Q: The target is the DUF1090 domain-containing protein from Shewanella algidipiscicola, and the binder is a 72-residue miniprotein.
Target sequence: MKILSIKKMLAVSALMLLPSSVVMASSDCTHLIGCERKFCEIETQLAQAKKQNNYHKVNGLTKALEEAKANCNNASLRQELIEDIDDVNQDIAEYTQALEEAKAEGKQDKVMKYQHKLQSERQQLQQLEAELSSLK
Starting design: QQALSPLEYRFFQHIVRARRRERRAARKANGDGDPAAADLDDDDDDEQAFYNFMQNNPPFDILFGAYAAKPQ

Here is the predicted structure of the unmutated complex.
Amino acid sequence: MKILSIKKMLAVSALMLLPSSVVMASSDCTHLIGCERKFCEIETQLAQAKKQNNYHKVNGLTKALEEAKANCNNASLRQELIEDIDDVNQDIAEYTQALEEAKAEGKQDKVMKYQHKLQSERQQLQQLEAELSSLK
Amino acid sequence: QQALSPLEYRFFQHIVRARRRERRAARKANGDGDPAAADLDDDDDDEQAFYNFMQNNPPFDILFGAYAAKPQ
Repeated sequence: MKILSIKKMLAVSALMLLPSSVVMASSDCTHLIGCERKFCEIETQLAQAKKQNNYHKVNGLTKALEEAKANCNNASLRQELIEDIDDVNQDIAEYTQALEEAKAEGKQDKVMKYQHKLQSERQQLQQLEAELSSLK
Repeated sequence: QQALSPLEYRFFQHIVRARRRERRAARKANGDGDPAAADLDDDDDDEQAFYNFMQNNPPFDILFGAYAAKPQ
């Protein structure tokens, strides 16, 4: 896990075909949804921080887990996803306009940049919509 | 150099979206129109710098605590 950016790895990370994850004590969280996935992801990082003797990070993640368990529910997660989708749609609109302006001005390096940004934003939109659909 | 974990990347995205939301709200409050391309470029540069910072300096416990404590 050390060459590719997280954005690219997240798109490929949809390959959550972990054959050894047949028990609830699985080290991956991709089979969980909503709050349970959030707890699992924090617990995974907490375990890694303990193995690394990173006690600064252990203290922060212990607090994060306590607060998540006290406050997380599916209604608040749905609302956060709705807000995130709205933000991404606004980003798409802004980059679409910037792309049109770059084309009109002949700025090919900006055209390529904004096309790449739009591709990334549309991938995020798909992921957010799928996650929202999975919550009830 | 370590890639960001799923949790770290979600935190990164949360911060980036919150900052863009604040900048949109500020433009609307000032009666400004859509952002100029230079404003978008500045946002992108800041976000890349923040990503690089997180990649080389894993998030501090205070930042994770604040993110995880949000009511959602």
Where does the starting design sit on the target?

A: Along the target's helices, on a surface crowded with charge. Arginines on the binder's first helix (17, 20, 21, 24 and 27) pair with the target's Asp84, Asp87, Asp91 and Glu94. Asp41 and Asp44 on its second helix meet the target's Lys110, Lys113 and Lys117. Two leucines add greasy contact: Leu7 on the target's Ile42 and Gln45, Leu40 on its Glu94 and Tyr95. The structures are predicted, and each verdict on binding is computed from their interfaces, not measured.

Q: Take Leu40Gln with Phe60Ile. Leu40 is on helix 2, against the target's Glu94 and Tyr95; Phe60, on helix 3, has no lasting contact. Is this pair of swaps deleterious to binding of the target?

A: Yes, deleterious by a wide margin, according to the prediction. The model finds no placement it can trust, so the new contacts can't be read. Losing a greasy side chain beside the target's Tyr95 may contribute, but the two swaps aren't separated.

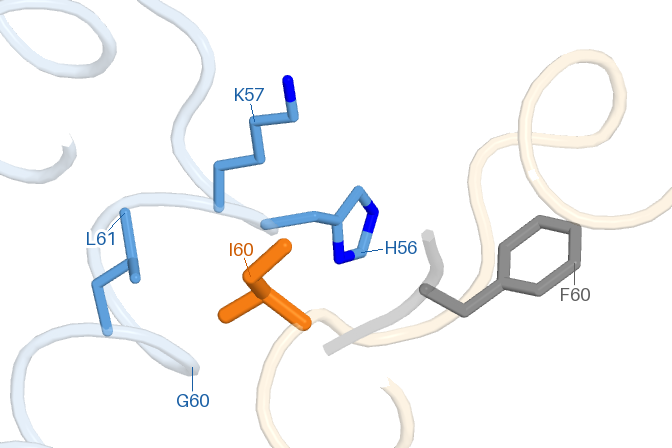
Close-up of Phe60Ile, with the old side chain gray, the new one orange and the target's His56, Lys57, Gly60 and Leu61 blue. Dashes in these pictures mark polar contacts in a single prediction; the text goes by what most predictions agree on, which may be fewer bonds.

Q: Back on the starting design, what about Tyr9Gln with Gly65Ala? Tyr9, on helix 1, has no steady partner, and Gly65, on helix 3, only grazes the target's Gly60 and Ala64. Does this variant show enhanced affinity over the working design?

A: No, the predicted affinity is comparable, and the working design stays as it was. Gln9 finds no steady partner either, and Ala65 just brushes the target's Ala64. Both positions contribute little before or after, which probably explains the small effect, although a few contacts elsewhere disappear.

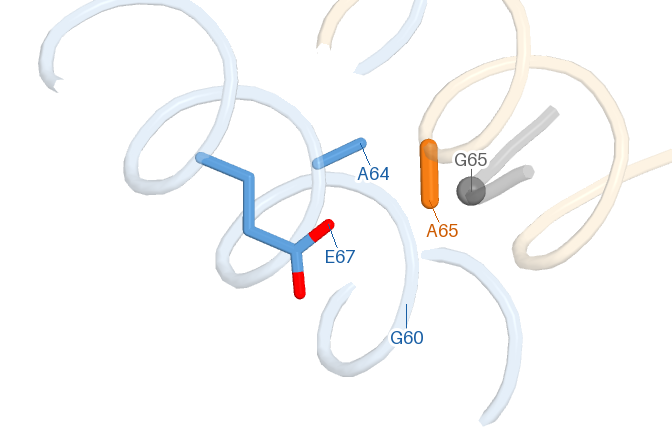
Close-up of Gly65Ala beside the target's Gly60, Ala64 and Glu67.

Q: Now Leu40Arg with Ala68Trp. Leu40 rests on the target's Glu94 and Tyr95, and Ala68, on helix 3, on the target's Ala64. Does this pair leave the target bound more firmly than the working design does?

A: No, far less firmly, by the prediction. Arg40 forms a salt bridge with the target's Glu101, and Trp68 spreads over its Lys38, Ile42 and Ala64. The binder also shifts, and Arg17 and Asp41 lose contacts. One new salt bridge may not repay the lost leucine contact, but the tryptophan could share the blame.

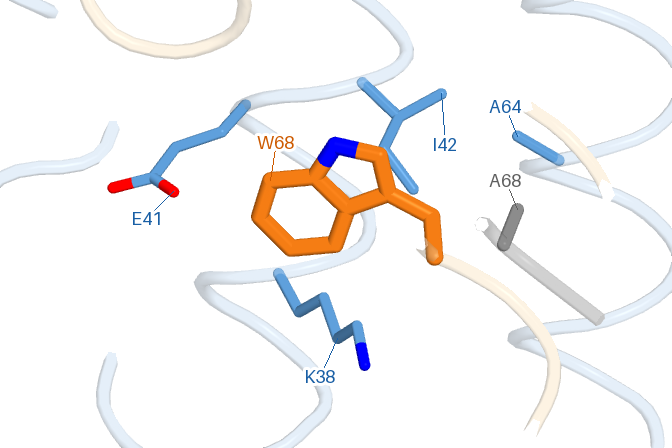
Close-up of Ala68Trp beside the target's Lys38, Glu41, Ile42 and Ala64.

Q: What consequence do His14Lys and Asp41Tyr have for binding? His14, on helix 1, has no steady contact. Asp41, on helix 2, has salt bridges to the target's Lys110 and Lys113 and a hydrogen bond to its Tyr114.

A: Binding becomes weaker, the model predicts. Lys14 gains salt bridges with the target's Glu80 and Asp84, yet Tyr41 has no steady contact at all. A neutral tyrosine can't replace an aspartate's charge between two lysines, a plausible reason for the loss. The pose also moves, and Leu40 comes off the target's Glu94.

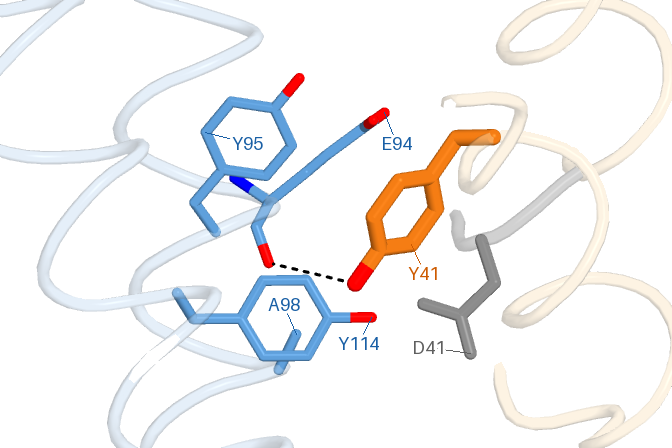
Close-up of Asp41Tyr, the old binder laid onto the new pose, with the target's Glu94, Tyr95, Ala98 and Tyr114.

Q: Consider Ala37Gly with Ala68Trp. Ala37, on helix 2, grazes the target's Tyr114; Ala68 sits on its Ala64. Are these swaps deleterious?

A: No, the pair is predicted to be neutral, so neither swap is carried forward. Gly37 makes a hydrogen bond to the target's Tyr114 through its backbone, and Trp68 lies on Lys38. Arg20 trades its contacts with the target's Tyr95 for a salt bridge with Glu121. Since tryptophan at 68 is tolerated here, Leu40Arg becomes the likelier culprit in the earlier pairing.

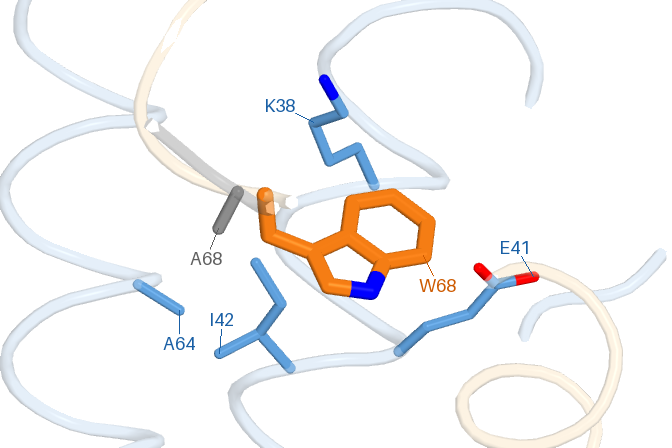
Close-up of Ala68Trp in the variant with Ala37Gly, beside the target's Lys38, Glu41, Ile42 and Ala64.

Q: Does the variant with Tyr9Pro and Pro71Ile show enhanced affinity? Tyr9 still lacks a steady partner, and Pro71, in the loop after helix 3, only grazes the target's Asn71.

A: No, predicted affinity is diminished. Pro9 and Ile71 make only slight contacts, the pose shifts, and Arg20 again leaves the target's Tyr95. Proline fits poorly inside a helix, and glutamine at 9 was harmless, so Tyr9Pro is a reasonable suspect, though not an isolated one.

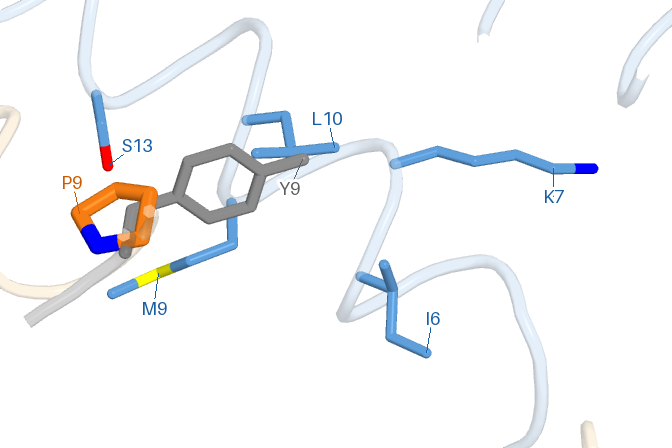
Close-up of Tyr9Pro with the target's Ile6, Lys7, Met9, Leu10 and Ser13.

Q: Arg10Tyr and Arg24Lys both fall on helix 1. Arg10 has a salt bridge with the target's Glu41, despite its like-charged neighbor Arg37. Arg24 lies on the target's Gln90 and pairs with Asp91 and Glu94. Is the target bound more firmly with these swaps?

A: No, far less firmly, on the model's estimate. It offers no reliable pose, so nothing can be said about new contacts. Tyr10 gives up a positive charge near the target's Glu41, while Lys24 keeps one, so the first swap looks more costly on charge alone. That remains an inference.

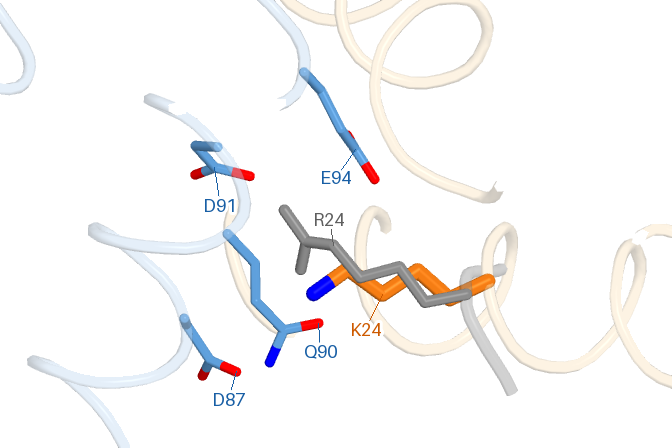
Close-up of Arg24Lys, laid onto the earlier design's pose, with the target's Asp87, Gln90, Asp91 and Glu94.

Q: What do Ile62Asp and Phe64Leu do to binding? Both are on helix 3. Ile62 has no steady contact, and Phe64 skims the target's Leu61 and Ala64.

A: Binding becomes much stronger, in the prediction, and both swaps enter the working design. Asp62 hydrogen-bonds to the target's His56, and Leu64 packs against its Gln45. The pose shifts too, bringing the binder's Ala3 onto the target's Val23 and Ala25, and Leu4 onto Val22. A polar partner for His56 and the new loop contacts both fit the gain, but the swaps' shares are unknown.

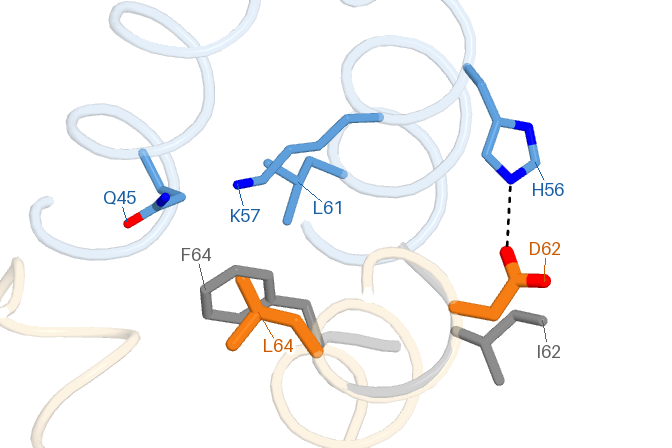
Close-up of Ile62Asp and Phe64Leu with the target's Gln45, His56, Lys57 and Leu61.

Q: On that new working design, is Ala37Gln with Lys70Arg deleterious? Ala37 skims the target's Tyr114. Lys70, in the loop after helix 3, uses its backbone to hydrogen-bond to Lys38.

A: No, it is predicted to be advantageous, and both swaps are kept. Gln37 hydrogen-bonds to the target's Glu105 and packs on Tyr114. Arg70 keeps the backbone bond and adds a salt bridge with Glu80. Longer polar or charged side chains reaching suitable partners would explain the gain, though some contacts at Pro71 and Gln72 are lost.

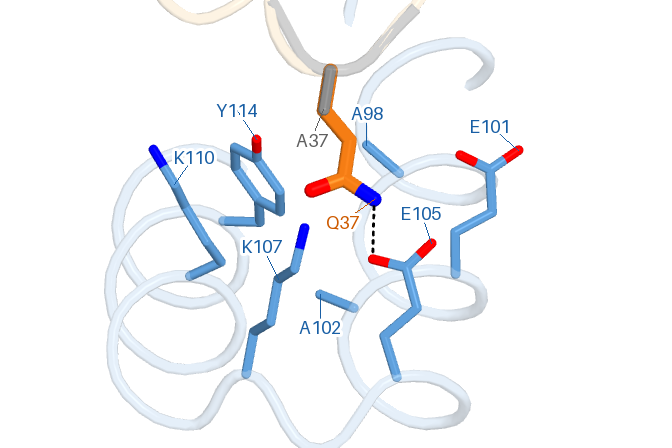
Close-up of Ala37Gln with the target's Ala98, Glu101, Ala102, Glu105, Lys107, Lys110 and Tyr114.

Q: Does Leu4Ile with Leu7Gln enhance affinity over the working design? Leu4, in the leading loop, packs on the target's Val22 and bonds backbone to backbone with Val23 and Ala25. Leu7 covers the target's Ile42 and Gln45.

A: No, predicted affinity is greatly diminished. Ile4 has no steady contact, and Gln7 only skims the target's Glu41 and Gln45. Ala3 and Pro6 lose their places as well. Polar glutamine is a poorer match for the target's Ile42, but isoleucine's failure at 4 isn't explained by greasiness.

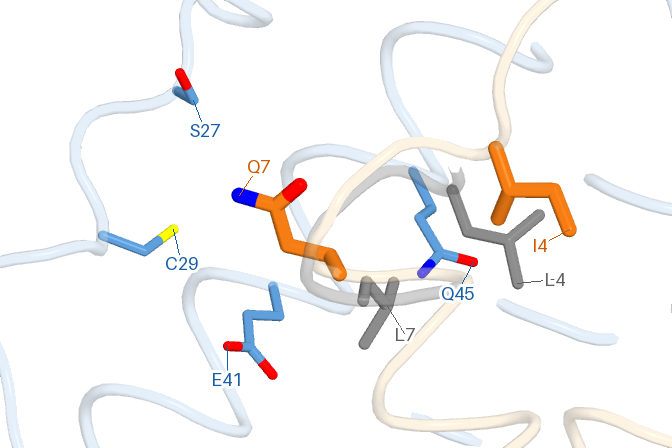
Close-up of Leu4Ile and Leu7Gln, the old binder laid onto the new pose, with the target's Ser27, Cys29, Glu41 and Gln45.

Q: How about Lys28Arg with Pro71Val? Lys28, on helix 1, has no steady contact, while Pro71 now packs on the target's Asn71. Is the target held more firmly?

A: No, less firmly, as modelled. Locally little looks amiss: Arg28 gains a hydrogen bond to the target's Gln90, and Val71 stays on Asn71. Losses appear elsewhere, including hydrogen bonds from Glu8 to the target's Gln45 and from His14 to its Glu80. The contacts don't show why either swap should cause them.

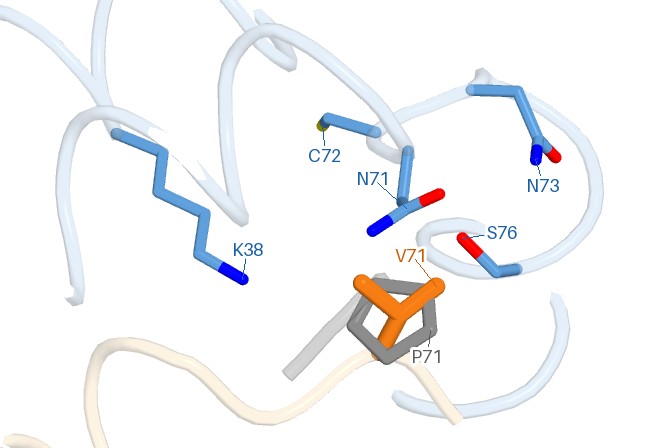
Close-up of Pro71Val with the target's Lys38, Asn71, Cys72, Asn73 and Ser76.

Q: What consequence do Leu7Phe and Gln37Glu have? Leu7 packs on the target's Ile42 and Gln45; Gln37 hydrogen-bonds to Glu105 and rests on Tyr114.

A: Binding becomes much weaker, by prediction. Phe7 keeps the old contacts and adds Glu41. Glu37 gains salt bridges with the target's Lys107 and Lys110 but now faces Glu105 with the same charge. The pose shifts and Ala3 and Leu4 lose their packing. Repulsion at Glu105 or the bulk of Phe7 could be involved; the pair can't settle it.

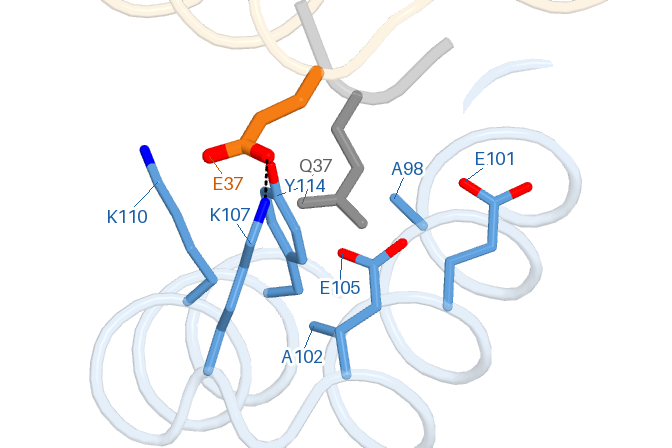
Close-up of Gln37Glu with the target's Ala98, Glu101, Ala102, Glu105, Lys107, Lys110 and Tyr114.

Q: Is Arg21His with Ala69Gly deleterious? Arg21, on helix 1, has a salt bridge with the target's Asp87. Ala69, on helix 3, packs on Ala64 and Glu67.

A: Yes, strongly deleterious in the prediction. His21 has no steady contact, and Gly69 only skims the target's Ala64 and Glu67. The lost salt bridge is the clearest local cost, though glycine's missing side chain may matter too.

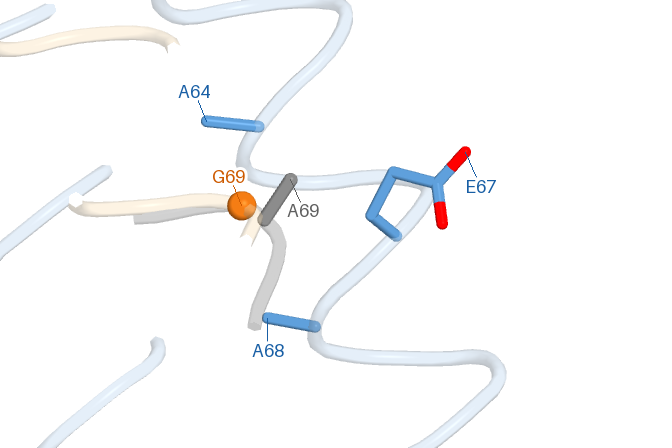
Close-up of Ala69Gly with the target's Ala64, Glu67 and Ala68.

Q: Does Glu8Gly with Arg70Lys show enhanced affinity? Glu8, on helix 1, packs on and hydrogen-bonds to the target's Gln45. Arg70 pairs with Glu80 and has its backbone bond to Lys38.

A: No, it is far lower by the model's reckoning. Gly8 has no side chain to reach Gln45, and Lys70 merely skims the target's Lys38, losing Glu80. Packing by Ala3 and Leu4 goes too. Lysine keeps the positive charge, so charge alone doesn't account for the loss at 70.

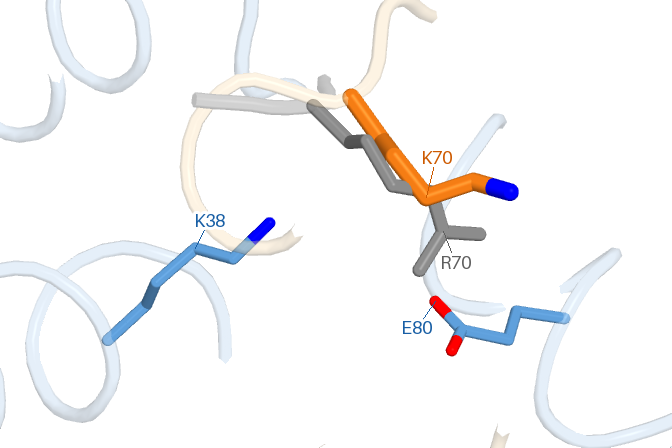
Close-up of Arg70Lys with the target's Lys38 and Glu80.

Q: Arg10Tyr returns, now with Gln1Glu. Arg10 packs on the target's Glu41 and has salt bridges with Glu41 and Glu131; Gln1 lightly touches Ser20, Ser21 and Val22. Does this pair hold the target more firmly?

A: No, much less firmly, the prediction says. Tyr10 packs on the target's Lys38, with both salt bridges gone, and Glu1 has no steady contact. The pose shifts, and the leading loop loses its packing. Arg10Tyr has now fared badly beside two different partners, which strengthens the case for a positive charge there without proving it.

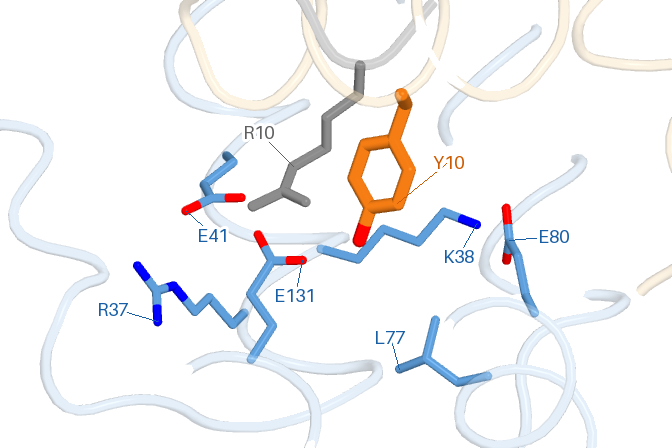
Close-up of Arg10Tyr with the target's Arg37, Lys38, Glu41, Leu77, Glu80 and Glu131.

Q: What do Arg20Asn and Ala69Phe do? Arg20, on helix 1, has a salt bridge with the target's Asp91 and a hydrogen bond to Tyr95, and packs on both. Ala69 packs on Ala64 and Glu67.

A: Binding becomes much weaker, as computed. Asn20 still hydrogen-bonds to the target's Asp91 and Tyr95, but has no charge to offer Asp91. Phe69 keeps only Glu67. The pose shifts and Ala3 loses its contacts. Lost charge and added bulk are both plausible causes.

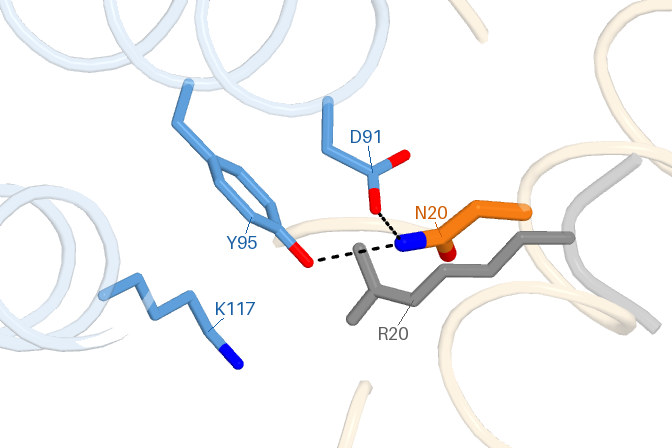
Close-up of Arg20Asn with the target's Asp91, Tyr95 and Lys117.

Q: And is Leu4Asn with Arg20Lys deleterious? Leu4 has its packing on the target's Val22 and backbone bonds to Val23 and Ala25; Arg20 has the contacts just described.

A: Yes, deleterious in the prediction. Lys20 keeps its salt bridge with Asp91 and its bond to Tyr95, and adds one with Glu121. Asn4, however, has no steady contact, and Ala3 and Pro6 lose theirs. Polar asparagine suits the target's Val22 poorly, so position 4 is the likelier weak point, though not a proven one.

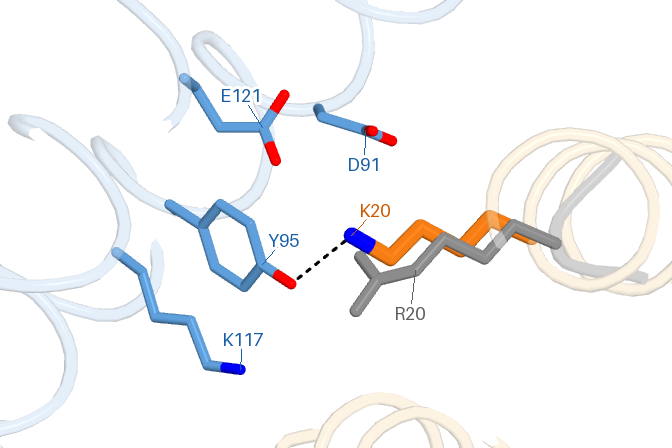
Close-up of Arg20Lys with the target's Asp91, Tyr95, Lys117 and Glu121.

Q: Which design is the overall best?

A: The one carrying Ala37Gln, Ile62Asp, Phe64Leu and Lys70Arg, predicted to bind far better than the starting design. Whether it binds in reality is unknown.
Final design: QQALSPLEYRFFQHIVRARRRERRAARKANGDGDPAQADLDDDDDDEQAFYNFMQNNPPFDDLLGAYAARPQ

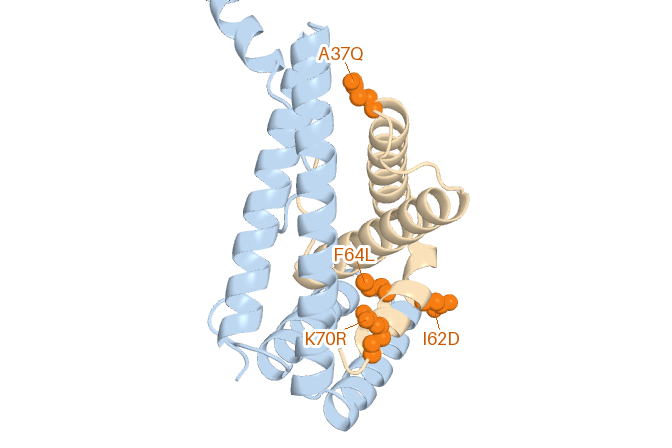
The whole final complex, target pale blue and binder pale orange, with the side chains that differ from the start as orange spheres.

Q: What, then, does this target want from a binder?

A: The predictions favor positive charge along helix 1, facing the target's acidic residues. Arginine at 10 has the most support, since tyrosine fares badly in two pairings; 20 and 21 look similar, on thinner evidence. On helix 2 they favor aspartate at 41 for the target's lysines, a greasy leucine at 40, and neutral glutamine at 37 rather than glutamate near Glu105.

The leading loop appears to want Leu4 against Val22, with Leu7 behind it on Ile42; every replacement tried at either position accompanies a loss. On helix 3, Asp62 and Leu64 arrive together with the largest gain, and small Ala69 outlasts both glycine and phenylalanine. Arg70, reaching Glu80, looks better than lysine.

What to avoid, on this evidence, is trading those charges for neutral side chains, putting polar ones at the greasy contacts, or placing proline within helix 1. Most of these swaps were made in pairs, so each lesson is a lead to test singly.